# Designing a minibinder against an SRPBCC family protein

The target is an SRPBCC family protein from Actinomycetota.

Target sequence: MHIEAQTTIARPRSEVFSHLAHAERLPEYVTQFAWVKQVSPGEPARGTQYSYKMARGPAESTFEWTEFEEPSRLAWHGPPAKAGPGSMEPAGSWALSDEGEGTRVTLVMAPKPGGLFKLMAPLMSGSMRKGNARALELLKQQLEGGTNPPS

Starting binder: SGVELTPDLEEFLKEVLNHAKGAIEEDRSVEDIADKAEKVIDGNEEKLEKLAEMFESALESFGVLDEEQRRMFRRLVRAIELALRRYRRRKS

Folding the sequences together gives this model.
């Protein structure tokens, strides 16, 4: 699967990158997360690992930064998660480029579906597009609408 | 879950989707989706029941599906149940 969404944020790339790189903040704009916690030591970098739990799920899982190119690119990957006779292996990326004095943000969700979900993938893609667009809308509002712009 | 996605069931699911995909994508009513499922129900009641069980099993793993995907699978389960009820009533 390959679901892409874009937005522009009126903040410098370095600020946007720093915000995204601290993945513990994900629940602030990806409301499906109950929490995200960094479990590897040190500042965010390639190989930094996170555990997380979804708001409506009992299962905890993990992901890591597999690409970390400050201030332009982040990529993540996590282990396959099973649900009945289906599975989903999370993967995706953030790409940042300058747009005037602001940032163009590209979010790619590229999970690998298995079993039932491989067959259902075309029908599941629509919700992912909507979810990506909402996450970018909230991220934009958060970064542009804080008490002290820029933050 | 105990329901396995066998080659036979996989092929049947592809056939069901061939009839129902448009209605699902257009967010048509559970009744409209059931109408599409009824086109493939004759001789396949047990396979439809197994598909519903697979969709229900997927719903038990909240951390994998988002809320829109969960809504889709719930609607599919309801549509299959409705199609089976309508079919059995006509055959009685």
């Amino acid at each position: 699967m390959h679901i892409e969404a874009q937005t522009t944020i009126a903040r410098p790339r370095s600020e946007v990158f720093s915000h995204l790189a601290h993945a513990e903040r994900l629940p602030e704009y990806v409301t499906q997360f109950a929490w995200v916690k960094q479990v590897s030591p040190g500042e965010p970098a390639r190989g930094t690992q996170y555990s997380y739990k979804m708001a409506r799920g009992p299962a905890e899982s993990t992901f890591e930064w597999t690409e970390f190119e400050e201030p332009s690119r982040l990529a993540w990957h996590g282990p396959p998660a099973k649900a009945g006779p289906g599975s989903m292996e999370p993967a995706g990326s953030w790409a940042l480029s300058d747009e005037g004095e602001g940032t163009r943000v590209t979010l790619v969700m590229a999970p690998k579906p298995g079993g039932l979900f491989k067959l259902m993938a075309p029908l599941m893609s629509g919700s992912m597009r909507k979810g990506n667009a909402r996450a970018l809308e909230l991220l934009k509002q958060q970064l542009e609408g804080g008490t002290n712009p820029p933050s | 879950s105990g329901v396995e996605l066998t080659p036979d069931l996989e092929e049947f699911l592809k056939e069901v989707l061939n009839h129902a995909k448009g209605a699902i994508e257009e967010d048509r009513s559970v009744e409209d989706i059931a109408d599409k499922a009824e086109k493939v129900i004759d001789g396949n009641e047990e396979k439809l029941e197994k598909l519903a069980e697979m969709f229900e099993s997927a719903l038990e793993s909240f951390g994998v599906l988002d809320e829109e995907q969960r809504r889709m699978f719930r609607r599919l389960v309801r549509a299959i149940e409705l199609a089976l009820r309508r079919y059995r009533r006509r055959k009685s």

All structures and binding effects here are computed, and none has been tested experimentally.

## p.Leu5Ala

Q: How should p.Leu5Ala rank against the starting design?

A: Far below it in predicted binding. The binder's Leu5, in the opening loop, rests against target Gly115. With alanine, no reliable binding arrangement emerges, perhaps because a methyl group cannot cover the backbone that glycine leaves exposed.

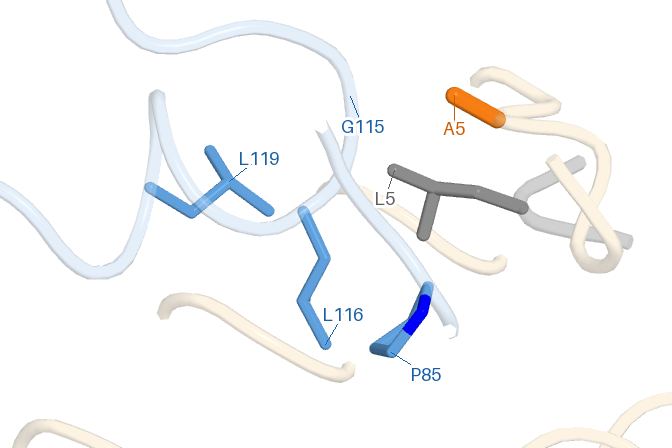
The p.Leu5Ala site near target Gly115 and Leu116, with the old side chain gray, the new one orange and target residues blue. Only one of the repeated predictions is pictured each time, with dashes for its possible hydrogen bonds; the text goes by what most predictions agree on, which may be fewer bonds.

## p.Ala58Arg

Q: Is p.Ala58Arg a good or bad idea for binding?

A: A bad one: predicted binding drops sharply. Ala58, in binder helix 3, sits against target Phe117. The variant has no dependable bound structure, suggesting that a long, charged side chain fits poorly beside this ring.

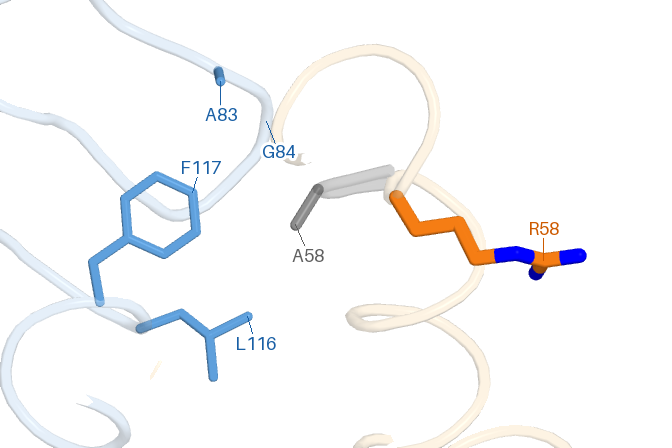
The p.Ala58Arg site with target Ala83, Leu116 and Phe117.

## p.Ser1His

Q: Could p.Ser1His weaken the interaction?

A: Unlikely; predicted binding stays similar. Neither residue makes a lasting target contact from the tip of the binder's chain, so the starting sequence remains the working design.

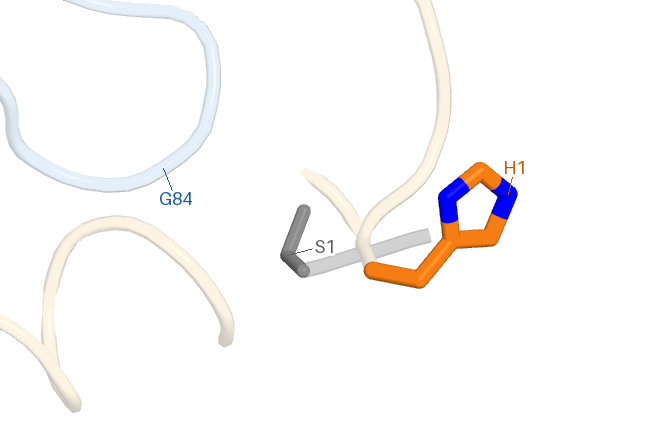
The p.Ser1His site with target Gly84.

## p.Glu68Thr

Q: Where should p.Glu68Thr rank against the working design?

A: Far lower in predicted binding. Glu68, in binder helix 4, lies against target Ser127, and threonine leaves the complex uncertain. Its shorter reach or weaker preference for helices could be responsible.

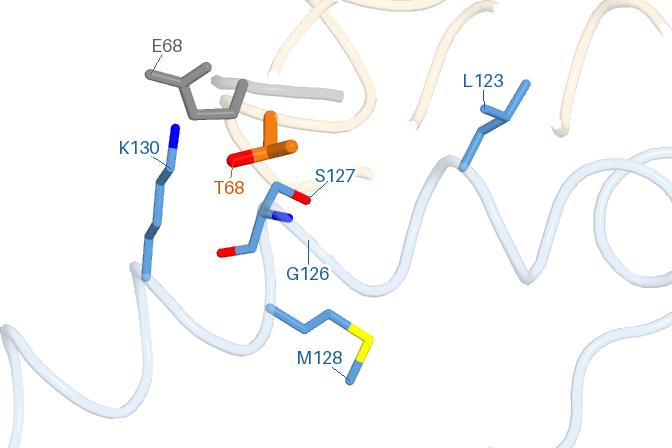
The p.Glu68Thr variant laid onto the earlier pose, with target Ser127 and Lys130.

## p.Leu5Arg

Q: What about p.Leu5Arg: good idea or bad?

A: Bad; binding is predicted to fall steeply. Replacing the binder leucine beside target Gly115 again yields no convincing complex. Arginine has the length alanine lacks, so the position seems to need nonpolar bulk as well as reach.

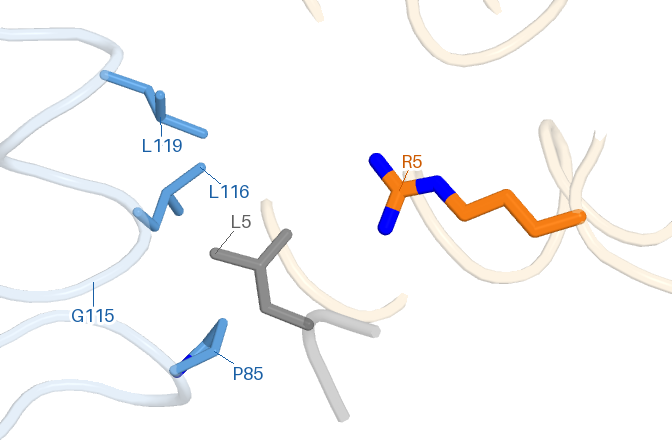
The p.Leu5Arg variant laid onto the earlier pose, with target Gly115 and Leu119.

## p.Arg70Glu

Q: Could p.Arg70Glu weaken binding?

A: Unlikely; it is predicted to strengthen it. Arg70, in binder helix 4, puts a positive charge near Arg56 in a target loop. Glutamate forms a salt bridge with that arginine, plausibly turning repulsion into attraction. This variant becomes the working design.

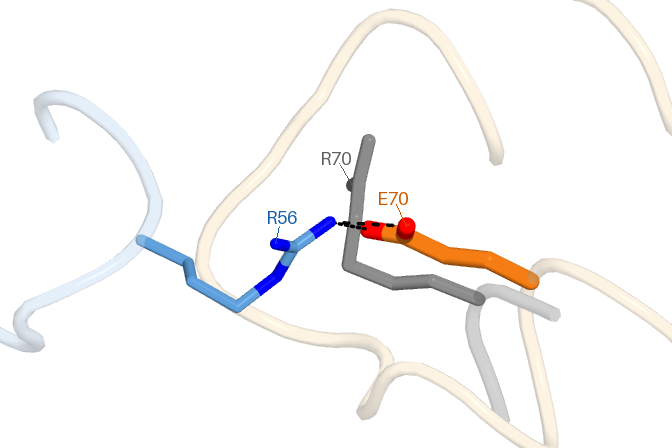
The p.Arg70Glu site with target Arg56.

## p.Met72Gln

Q: How should p.Met72Gln compare with the working design?

A: It ranks far below it in predicted binding. Met72, in binder helix 4, nestles against target Leu123. Glutamine gives no trustworthy bound structure. The two are similar in size, so the likely problem is a polar amide against a greasy surface.

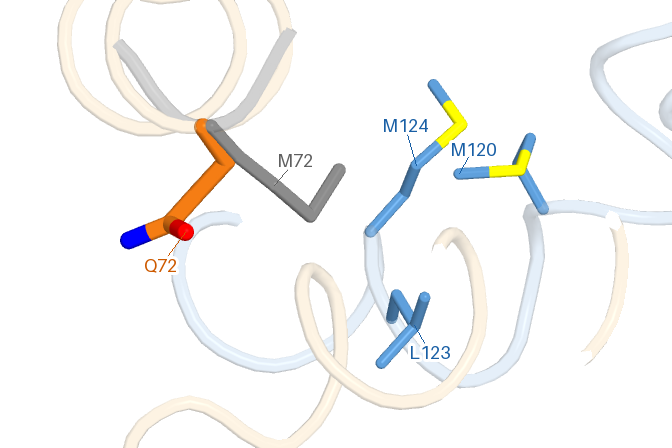
The p.Met72Gln variant laid onto the earlier pose, with target Met120, Leu123 and Met124.

## p.Ser61Leu

Q: Good move or bad move for binding, p.Ser61Leu?

A: Bad, with a large predicted loss. Ser61, in binder helix 3, meets Ala83 on a target strand. With leucine, the binder's placement becomes uncertain. Although leucine suits alanine chemically, there may be too little room.

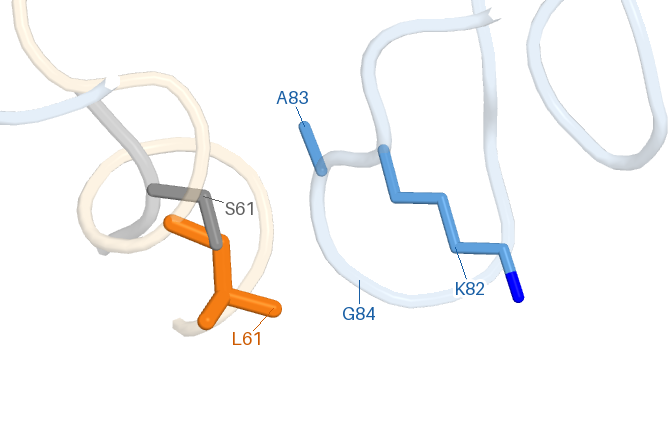
The p.Ser61Leu variant laid onto the earlier pose, with target Lys82, Ala83 and Gly84.

## p.Asp66Gln

Q: Might p.Asp66Gln weaken the interaction?

A: Yes, weaker binding is predicted. Asp66, in the binder loop before helix 4, hydrogen-bonds to target Ser127. Glutamine instead leans on target Met128, while binder Glu67 loses contact with target Arg56. The longer, neutral side chain appears to be a poorer fit.

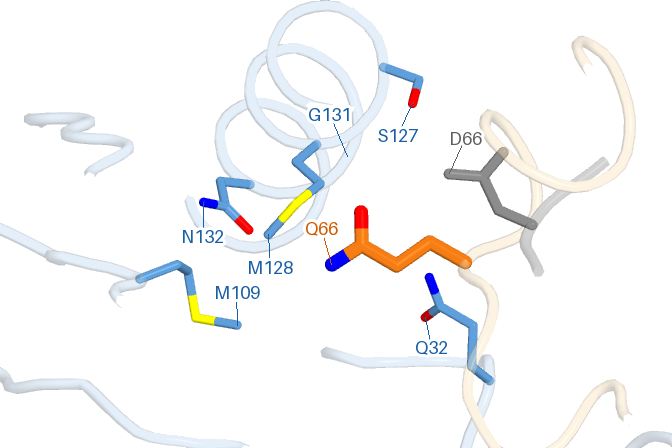
The p.Asp66Gln site with target Ser127 and Met128.

## p.Leu65Gln

Q: Where should p.Leu65Gln stand relative to the working design?

A: Far below it in predicted binding. Binder loop residue Leu65 presses against target Phe117, whereas glutamine only grazes target Gln32, Met54 and Met88. Binder Leu13 and Val64 also lose touch with target Met120 and Ala83, respectively, and binder Gln69 loses its hydrogen bond to the backbone of target Met124. Leucine's fit seems to steady the wider interface.

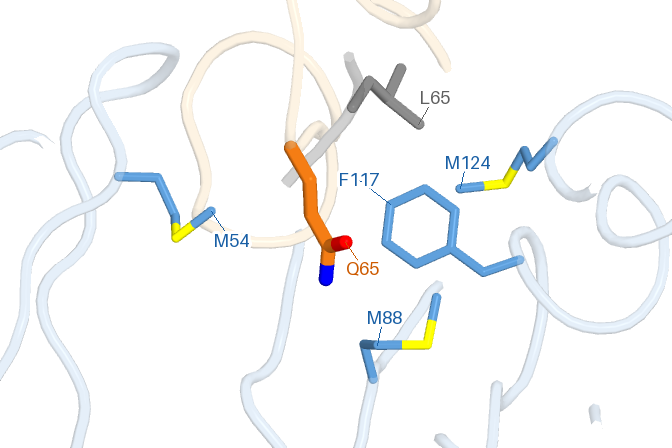
The p.Leu65Gln site with target Met54, Met88 and Phe117.

## p.Glu70Tyr

Q: Is p.Glu70Tyr a good idea or a bad one?

A: A bad one; predicted binding drops. The binder's tyrosine lies against target Arg56 but cannot keep glutamate's salt bridge. Binder Asp66 gains contact with target Gln32, while binder Val64 leaves target Ala83. Charge pairing appears more useful here than an aromatic contact.

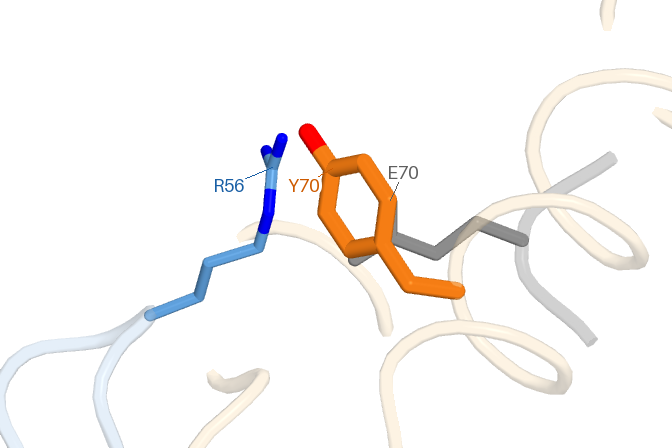
The p.Glu70Tyr site with target Arg56.

## p.Phe62Gly

Q: Could p.Phe62Gly loosen the binder's hold?

A: Unlikely; binding is predicted to become much stronger. In the working design, Phe62, in the binder loop after helix 3, only brushes target Arg56, Gly57 and Pro58. Glycine does the same, so contacts do not explain the gain. Its backbone freedom may help the loop turn. This change joins p.Arg70Glu in the working design.

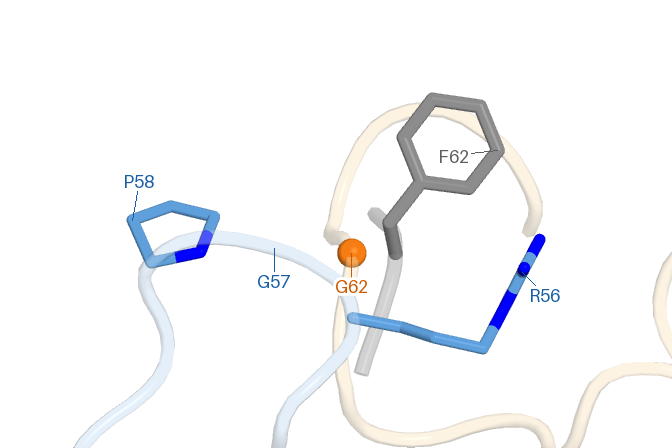
The p.Phe62Gly site with target Arg56, Gly57 and Pro58.

## p.Phe55His

Q: How should p.Phe55His rank against the working design?

A: Far lower in predicted binding. Phe55, in binder helix 3, fits against target Leu116 and Met120. Histidine produces no reliable complex, probably because its smaller, polar ring matches these hydrophobic partners poorly.

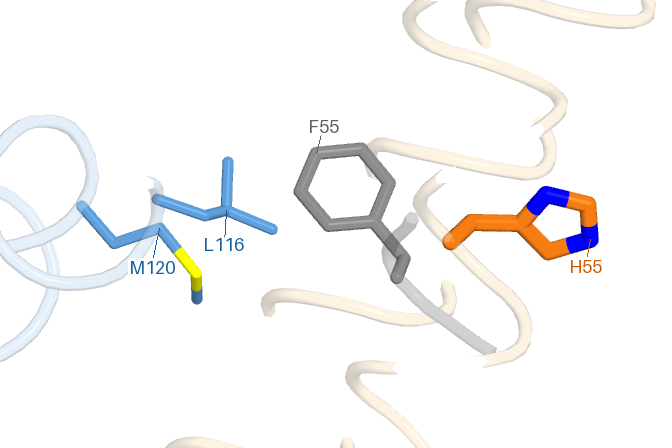
The p.Phe55His site with target Leu116 and Met120.

## p.Asp66Glu

Q: And p.Asp66Glu: good or bad for binding?

A: Bad; predicted affinity falls. The binder's glutamate keeps both the negative charge and the hydrogen bond to target Ser127, so the contacts offer no explanation. Glutamine and glutamate are both longer than aspartate, hinting that this loop prefers a short side chain.

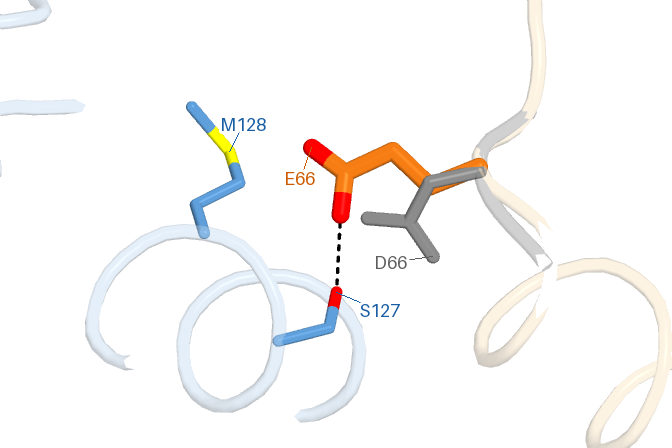
The p.Asp66Glu site with target Ser127 and Met128.

## p.Leu65Val

Q: Could p.Leu65Val weaken the interaction?

A: Yes, greatly, according to the prediction. Valine loses the binder leucine's contact with target Phe117 and only skims target Gln32, Met54 and Arg56. Again, binder Val64 leaves target Ala83, and binder Gln69 loses its backbone bond to target Met124. Being hydrophobic seems insufficient without leucine's reach and shape.

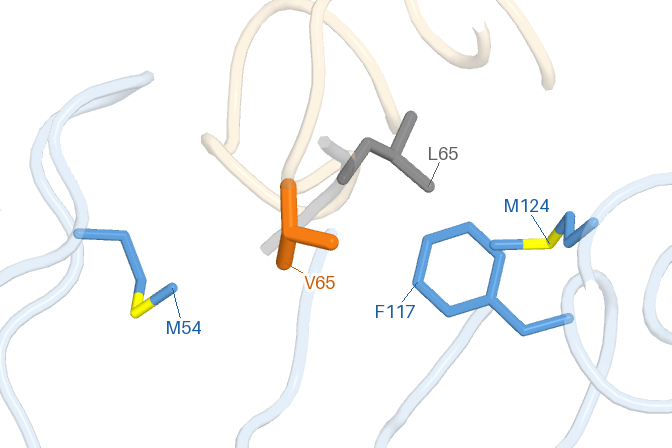
The p.Leu65Val site with target Met54, Phe117 and Met124.

## p.Glu67Gln

Q: Where should p.Glu67Gln rank against the working design?

A: About level in predicted binding. Both residues touch target Arg56 from binder helix 4, and binder Ala58 gains a contact with target Ala83. The charge here seems dispensable, perhaps because binder Glu70 supplies the salt bridge. The working design keeps Glu67.

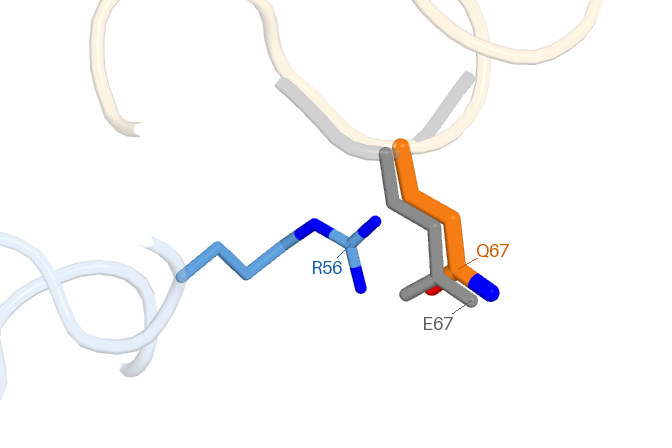
The p.Glu67Gln site with target Arg56.

## p.Phe55Asn

Q: Is p.Phe55Asn good or bad for binding?

A: Bad, with a steep predicted decline. Asparagine gives up the binder phenylalanine's contacts with target Leu116 and Met120 and finds no steady replacement. Binder Val64 gains target Phe117, but binder Leu13 loses target Met120. The hydrogen bonds from binder Asp66 to target Ser127 and from binder Gln69 to the target's Met124 backbone also disappear. As with histidine, a smaller, polar residue seems unable to anchor this patch.

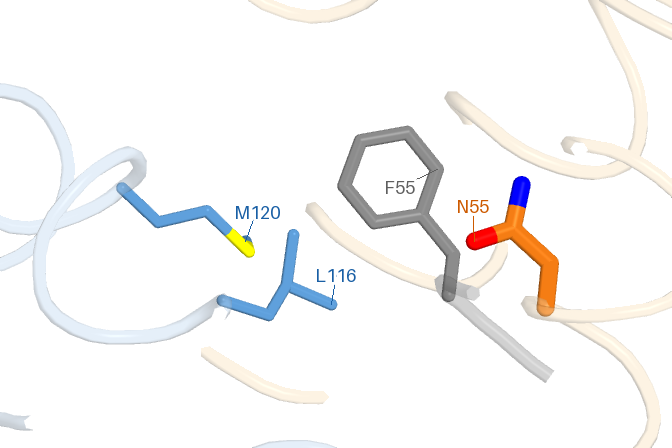
The p.Phe55Asn site with target Leu116 and Met120.

## The final design

The best design carries p.Arg70Glu and p.Phe62Gly. It is predicted to bind far better than the start, with a confidently modeled interface.

Final binder: SGVELTPDLEEFLKEVLNHAKGAIEEDRSVEDIADKAEKVIDGNEEKLEKLAEMFESALESGGVLDEEQERMFRRLVRAIELALRRYRRRKS

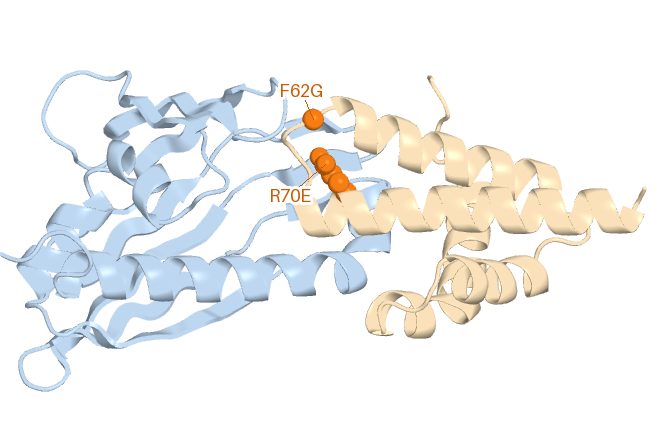
The final complex, with the target pale blue, the binder pale orange and side chains that differ from the start as orange spheres.

## What this target wants from a binder

The predictions favor close hydrophobic cover of the target's helical surface from Leu116 to Met124. On the binder, that means a large nonpolar ring at Phe55, leucine's shape at Leu65 and Leu5, and a nonpolar chain at Met72. Binder Leu13, Leu17, Ile24 and Phe73 also meet this surface, although no variant tests them.

Among polar contacts, the predictions favor binder Glu70 opposite target Arg56, and the short binder Asp66 bonding to target Ser127. Binder Gln69, also untested, bonds to target Ser127 and the Met124 backbone. Binder Glu68 is worth keeping and pairs with target Lys130 in the final model. Small residues appear to suit binder positions 58 and 61, and glycine is favored over phenylalanine at 62.

The models argue against shrinking the hydrophobic anchors or making them polar, crowding target Phe117 and Ala83, lengthening binder Asp66, or placing positive charge beside target Arg56.